Researcher: The target is CD80, with this sequence: VIHVTKEVKEVATLSCGYNVSVEELEQTRIYWQKDKKMVLTMMSGDLNIWPEYKNRTIFDITNNLSIMILGLRPSDEGTYECVVLKYEKGAFKREHLAEVTLSVKA

The starting antibody Fv is: VH: EVQLQQSGAELVKPGSSVKISCKTSGDSLNYRRFNWVKQSHGKSLEWIGNILPYLDYIRYNQKFKGKATLTVDKSSSTAYIQLNSLTSEDSAVYYCARFEYDLDDGPFYYYAYWGQGTTLTVSS VL: DIVMTQSPASLSASVGDTVTITCRASEFDSDDLTWYQQKQGGSPQLLVYAASNLADAVPSRFSGSGSGTQFSLKINRLQPEDFGTYYCQHSLFGIYAFGGGTKLEIK

Predicted structure:
């Protein structure tokens, strides 16, 4: 469990702590969630960012599957989870989980 | 609304090359795969390959490696397929398609956007 | 490469009938299966995604089922507008494969 504290209008970088290559993306599903609501998904390389985050979030495969949340608001505070699934024996199984708690100071 | 508009029908001679376009409207190409699909007379659909512009990542059905080349022009939101060394076996309708989840709050919705198809006729 | 085996290749049925079309994947155990309807002269139209979810505006007389390598599309109380060709599509690792199609004709 990692704790990140930032101020409003700053940028938060939340790391998943997991590396994938572009070639590995075919067998990989990646989810970022905040408080059990989706922030984004990457499914076999297809990136989907939820509407609330589309113009504020950058996903970086090359930096441990991190998300950067730009222009922080108090409502961005919460618990973020990164889930990595890999295809094994006919099913996608959880390979990695990271939890990051973001606190946003006024 | 996403729409895919393909270039018009082509009548070409064996041995030549052709380039078919697929222009998307309504959004950017960046985060979506552009797929190309071949449908010969009275036959099934065959997946040719796709391109994911976000990562400059291209995949081909092995059957079409060397036959097809996929490209994209992000500034015009247009995907292309070039078919080389044409023979009568390349005569078909060619579709571009995007297969997407629309991930709003609530249940996942899946959409398939297909172009209108481009008829290619290779005749001697 | 994944081979999708779709059966039957053609099917004659009357308005009001119930029909079932099947699709089998050669080597993969996945629920990422899509069904399309294609009418003559048109592009394929989405019916079912993720094996069992109806696409928007698709009548409830259509249903998809199955898991693993075996999948079915069922059409209850066939209507005149249901005749055409049906295709399954499997997606794995950003690679797609289509079934051979089922031509559904009026008896």

Where do they meet?

Modeller: Numbering each chain sequentially, the heavy-chain loops cover CD80's Ser44 to Trp50 stretch and reach Glu26, while light-chain Phe93 lies against CD80's Glu26, Gln27 and Tyr87. All the structures and effects here are a model's predictions, unverified by measurement.

Researcher: Heavy-chain Gly106, in CDR-H3, has no consistent target contact. What does Gly106→Asp do to binding?

Modeller: Predicted binding is about the same, though the mutant's placement is uncertain. The starting design remains the current lead.

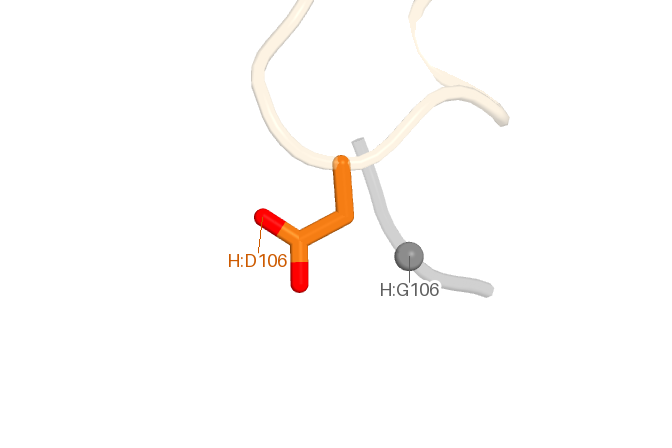
Heavy-chain Gly106→Asp, with old side chains gray, new ones orange and target residues blue, though none is close enough to appear here. In every panel, a dashed line is a polar contact in that particular model; a bond that most other predictions lack is treated as absent in the text.

Researcher: Heavy-chain Tyr57 rests on CD80's Val22 and Glu26; heavy-chain Pro107 makes no lasting contact. Does Tyr57→Trp with Pro107→Gly weaken binding?

Modeller: No, it is predicted to strengthen it, and this becomes the current lead. Trp57 keeps both partners, and Gly107 stays clear. Light-chain Asp29 and Leu92 now reach target Tyr87, while some heavy-chain packing disappears. A broader ring or a more flexible loop could explain the gain.

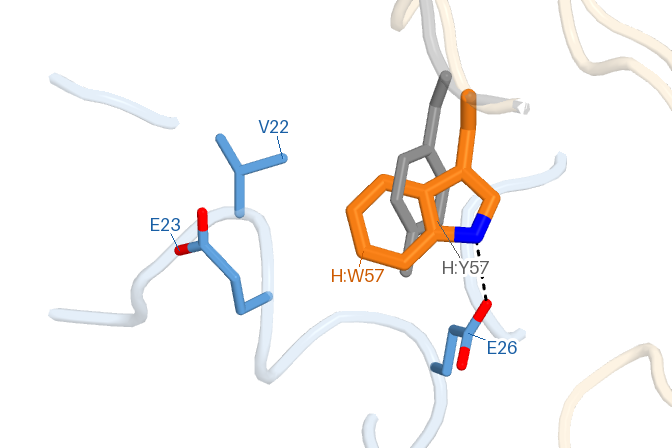
Heavy-chain Tyr57→Trp beside target Val22, Glu23 and Glu26.

Researcher: Light-chain Phe93, in CDR-L3, touches CD80's Glu26, Gln27 and Tyr87. How does Phe93→Tyr rank against the current lead?

Modeller: Far below it in predicted binding, with no reliable placement. The added hydroxyl may lack room or a hydrogen-bond partner.

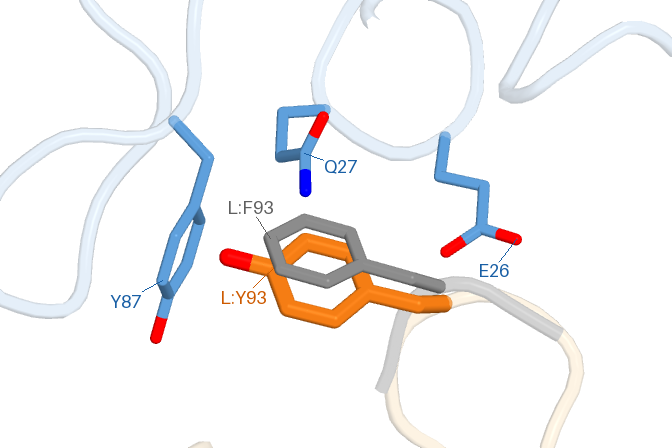
Light-chain Phe93→Tyr with target Glu26, Gln27 and Tyr87.

Researcher: Heavy-chain Arg33, in CDR-H1, forms a salt bridge with CD80's Asp46 and hydrogen-bonds to its Ser44 backbone. True or false: Arg33→Ala would outperform the current lead.

Modeller: True, by a large predicted margin, so it takes over. The Ala33 backbone hydrogen-bonds to Asp46, and light-chain Phe93 adds target Phe92 to its partners. Shedding the long side chain probably lets the loop settle closer, outweighing the lost salt bridge.

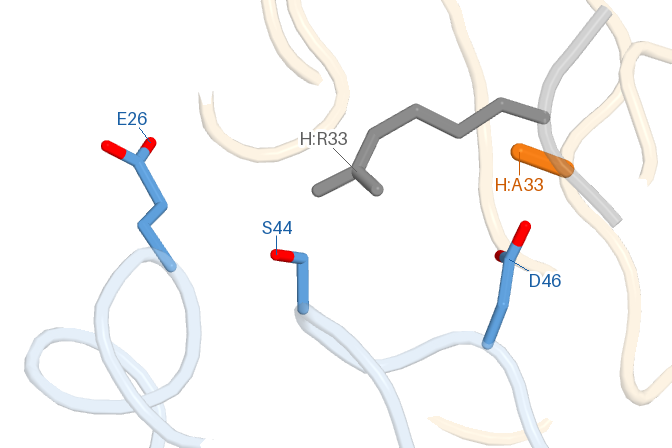
Heavy-chain Arg33→Ala near target Glu26, Ser44 and Asp46.

Researcher: At those same two positions, is binding gained or reduced with heavy-chain Ala33→Tyr plus light-chain Phe93→Gly?

Modeller: Greatly reduced, the model predicts, and it finds no convincing complex. Tyrosine may crowd the backbone bond, and glycine removes the ring's packing; either could be responsible.

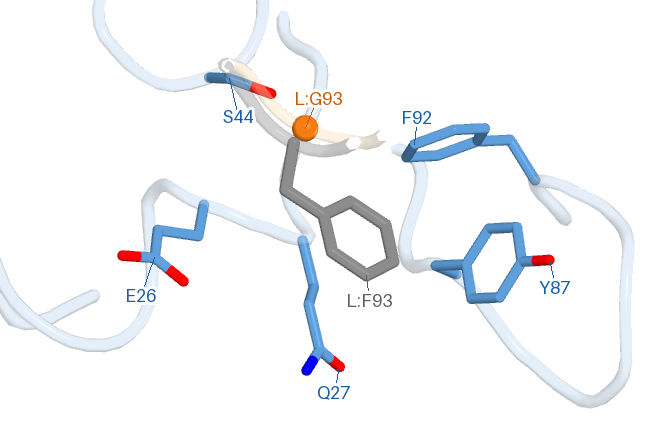
Light-chain Phe93→Gly overlaid on the earlier pose, with target Glu26, Tyr87 and Phe92.

Researcher: Is light-chain Phe93→Pro alone likely to gain or lose affinity?

Modeller: Likely to lose a great deal, with no dependable pose. Proline presumably cannot span the surface that phenylalanine covers, and it constrains the loop.

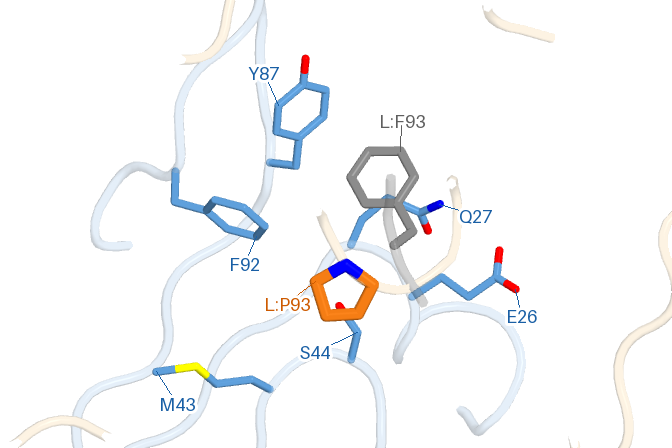
Light-chain Phe93→Pro with target Glu26, Gln27, Tyr87 and Phe92.

Researcher: And the impact of light-chain Phe93→Gln?

Modeller: Predicted binding falls sharply, and the placement is unresolved. A flexible polar amide is probably a poor substitute for a flat, nonpolar ring beside two target aromatics.

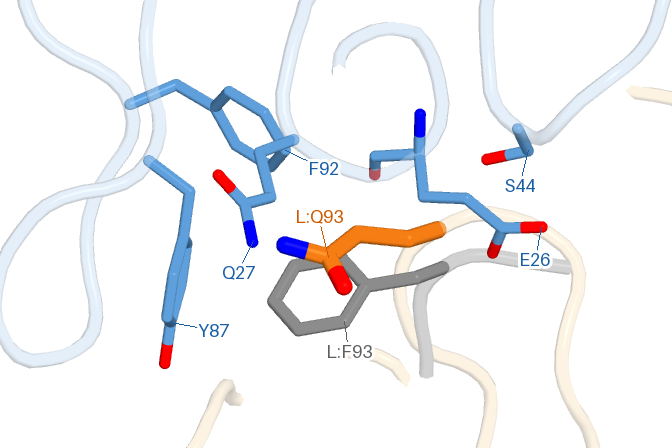
Light-chain Phe93→Gln with target Gln27, Tyr87 and Phe92.

Researcher: Heavy-chain Leu29 only grazes CD80's Asn55. Does Leu29→Ile, together with light-chain Phe93→Pro, weaken binding?

Modeller: Yes, severely in the prediction, which settles on no clear pose. The proline does that alone, so this says little about isoleucine beyond its offering no rescue.

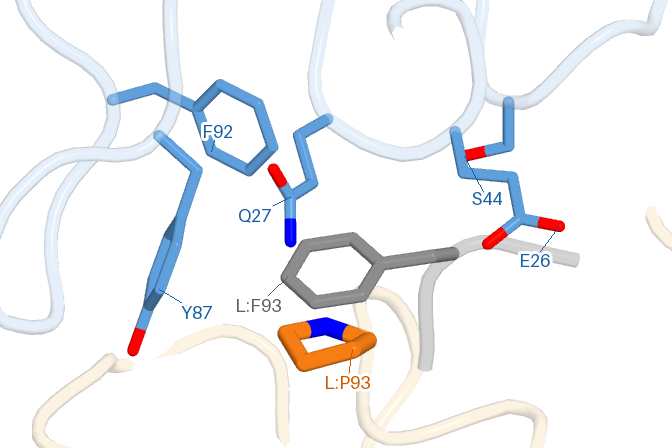
Light-chain Phe93→Pro in the double mutant, near target Glu26, Tyr87 and Phe92.

Researcher: Heavy-chain Asp104 just brushes CD80's Trp50. Where does Asp104→Val with heavy-chain Leu29→Asn rank?

Modeller: Below the current lead in predicted binding. Neither new residue holds a target contact. Heavy-chain Leu103 picks up target Trp50, but Ala33 loses its bond to Asp46 and heavy-chain Asp102 its packing on target Asn48. The substitutions may disturb the loops' shapes, though their effects cannot be separated.

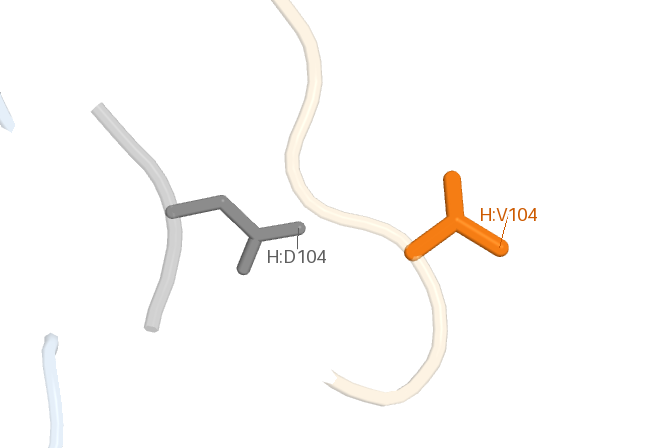
Heavy-chain Asp104→Val, with the old binder overlaid on the new pose and no target residue near enough to draw.

Researcher: Heavy-chain Arg32 lies against CD80's Asp46 and Asn48. Heavy-chain Tyr54 hydrogen-bonds to the target's Gly45 backbone and leans on its Leu47. True or false: Arg32→Ser with Tyr54→Trp would beat the current lead.

Modeller: False; it is predicted to do far worse, without a trustworthy pose. Serine gives up reach and charge, while tryptophan is bulkier and lacks the hydroxyl. Either might loosen the hold on this stretch.

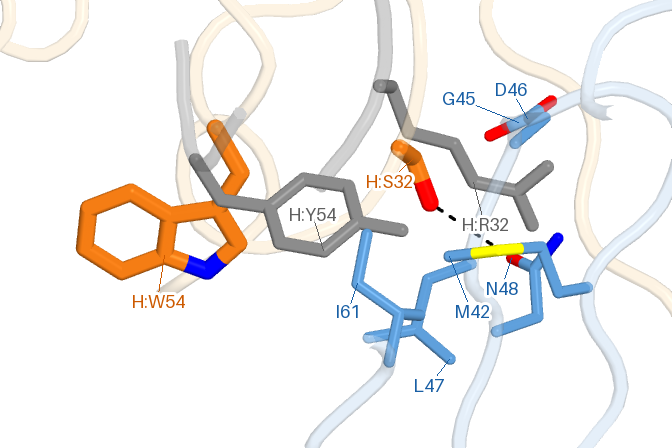
Heavy-chain Arg32→Ser and Tyr54→Trp near target Gly45, Asp46, Leu47 and Asn48.

Researcher: Heavy-chain Phe108 sits against CD80's Arg29 and Met43. Is binding gained or reduced with Phe108→Tyr?

Modeller: Much reduced in the model, which cannot place the mutant reliably. The extra hydroxyl may be hard to accommodate there.

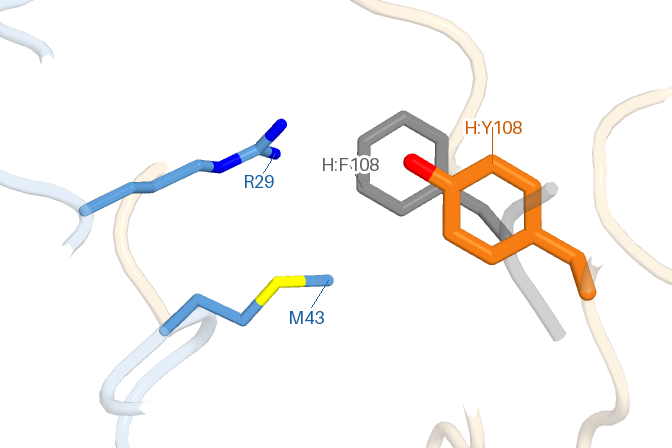
Heavy-chain Phe108→Tyr beside target Arg29 and Met43.

Researcher: Back at heavy-chain Tyr54, with its Gly45 and Leu47 contacts, would Tyr54→Asp gain or lose affinity?

Modeller: It is expected to lose heavily, and no clear complex emerges. Aspartate is short and charged, so it probably neither covers the leucine nor replaces the hydrogen bond.

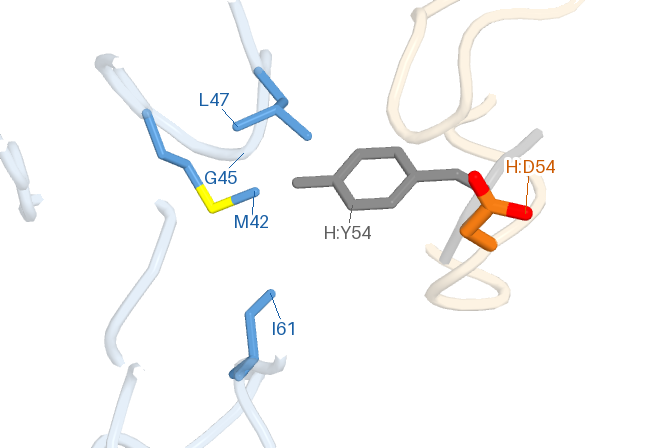
Heavy-chain Tyr54→Asp with target Met42, Gly45, Leu47 and Ile61.

Researcher: Heavy-chain Tyr31 pairs backbones with CD80's Leu47 and covers both that residue and Ile49. Heavy-chain Arg59 forms a salt bridge with target Glu26. What do Tyr31→His and Arg59→Thr do together?

Modeller: Predicted binding drops steeply, leaving the pose in doubt. Histidine offers less nonpolar surface and threonine cannot make the salt bridge; either loss could matter.

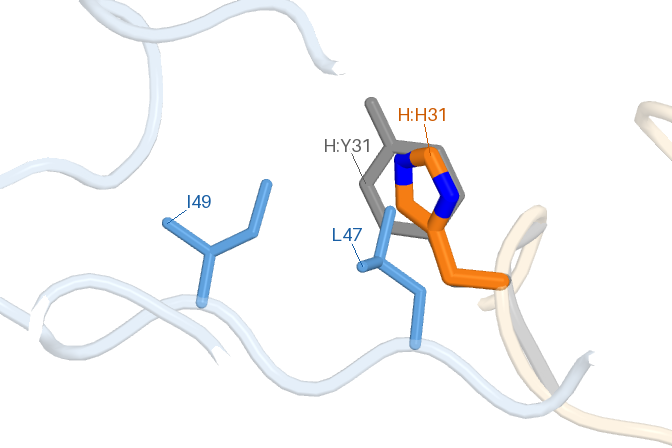
Heavy-chain Tyr31→His overlaid on the earlier pose, beside target Leu47 and Ile49.

Researcher: Does heavy-chain Arg32→Lys, beside CD80's Asp46 and Asn48, weaken binding when paired with light-chain Phe93→Asp?

Modeller: Yes, the predicted loss is large, with no credible placement. Aspartate removes the ring and puts negative charge near target Glu26, which could be enough. Lysine's own effect is unknown.

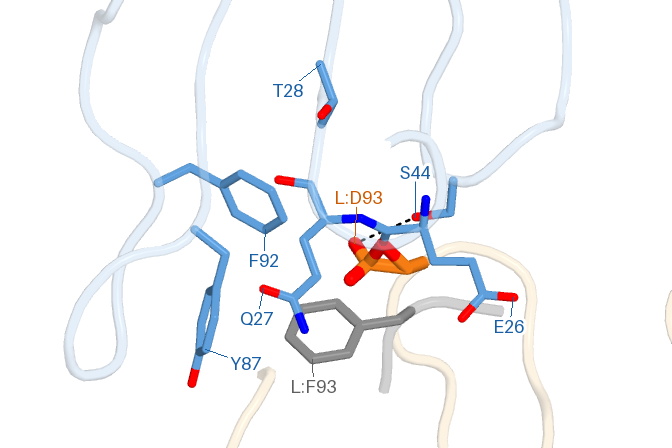
Light-chain Phe93→Asp with target Glu26, Gln27, Tyr87 and Phe92.

Researcher: Light-chain Asp29 hydrogen-bonds through its backbone to CD80's Tyr87. How does Asp29→His with light-chain Phe93→Lys rank?

Modeller: Far below the current lead in predicted binding, again without a settled pose. Lysine might complement target Glu26, but losing the ring plausibly costs more. Histidine cannot be judged separately.

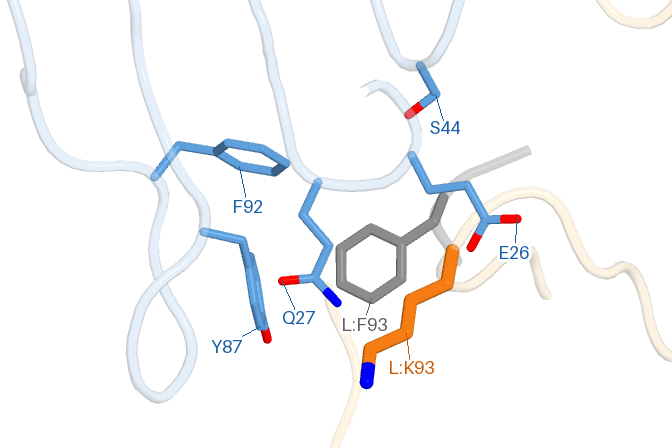
Light-chain Phe93→Lys overlaid on the earlier pose, with target Glu26, Tyr87 and Phe92.

Researcher: Light-chain Asp32, also in CDR-L1, has no regular target partner. True or false: Asp32→Phe with light-chain Asp29→Ile would outperform the current lead.

Modeller: True, according to the prediction, and both are carried forward. Phe32 meets CD80's Arg29 and Phe92, and light-chain Phe28 reaches target Gly90, although Ile29 loses the Tyr87 bond. An aromatic ring suits both arginine and phenylalanine neighbors, so the added packing may explain the gain, but neither substitution is tested alone.

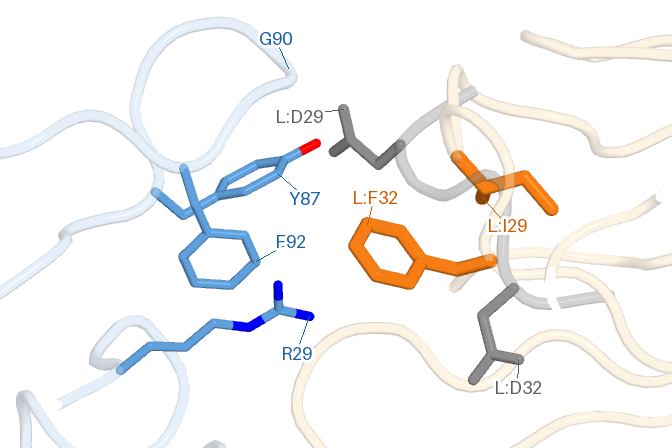
Light-chain Asp29→Ile and Asp32→Phe near target Arg29, Tyr87, Gly90 and Phe92.

Researcher: Heavy-chain Phe108 now touches just CD80's Met43, and light-chain Phe28 its Gly90. Is binding gained or reduced with Phe108→Ser plus Phe28→Ile?

Modeller: Neither; predicted binding is about level, so the current lead stays. Ser108 loses contact, and Ile28 only skims target Tyr87 and Gly90. Heavy-chain Tyr101 and Leu103 move onto target Arg29 and Met43, perhaps compensating. The earlier trouble with Tyr108 may therefore reflect its added bulk more than a need for phenylalanine.

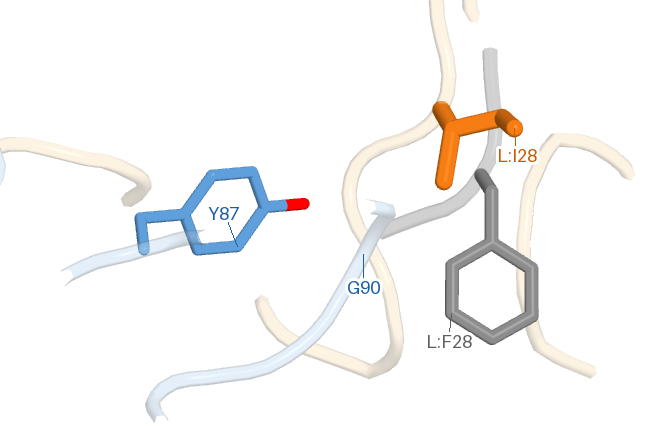
Light-chain Phe28→Ile beside target Tyr87 and Gly90.

Researcher: Which design is best overall?

Modeller: The one with heavy-chain Arg33→Ala, Tyr57→Trp and Pro107→Gly, plus light-chain Asp29→Ile and Asp32→Phe. It is predicted to bind far better than the start, with moderate confidence in the interface. Its sequence is: VH: EVQLQQSGAELVKPGSSVKISCKTSGDSLNYRAFNWVKQSHGKSLEWIGNILPYLDWIRYNQKFKGKATLTVDKSSSTAYIQLNSLTSEDSAVYYCARFEYDLDDGGFYYYAYWGQGTTLTVSS VL: DIVMTQSPASLSASVGDTVTITCRASEFISDFLTWYQQKQGGSPQLLVYAASNLADAVPSRFSGSGSGTQFSLKINRLQPEDFGTYYCQHSLFGIYAFGGGTKLEIK

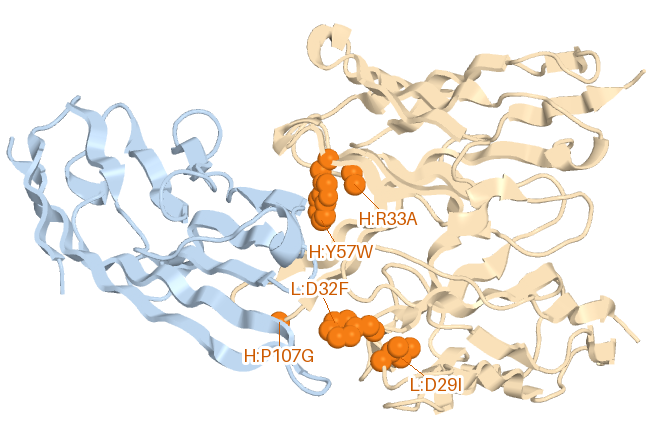
The final complex, with the target pale blue, the binder pale orange and side chains that differ from the start as orange spheres.

Researcher: What does CD80 want from a binder?

Modeller: The predictions favor phenylalanine at light-chain 93, against CD80's Glu26, Gln27, Tyr87 and Phe92; every mutant replacing it fares far worse, even with tyrosine. Along the target's Gly45 to Ile49 stretch, they favor a small residue at heavy-chain 33, apparently allowing backbone contact, and tyrosine at heavy-chain 54.

Evidence from paired substitutions is less certain. It supports keeping heavy-chain Tyr31 on target Leu47, Arg32 by Asp46 and Arg59 opposite Glu26, and adding aromatic surface at heavy-chain 57 and light-chain 32.

The predictions argue against bulk at heavy-chain 33, aspartate at heavy-chain 54, and an extra hydroxyl on the rings at light-chain 93 or heavy-chain 108.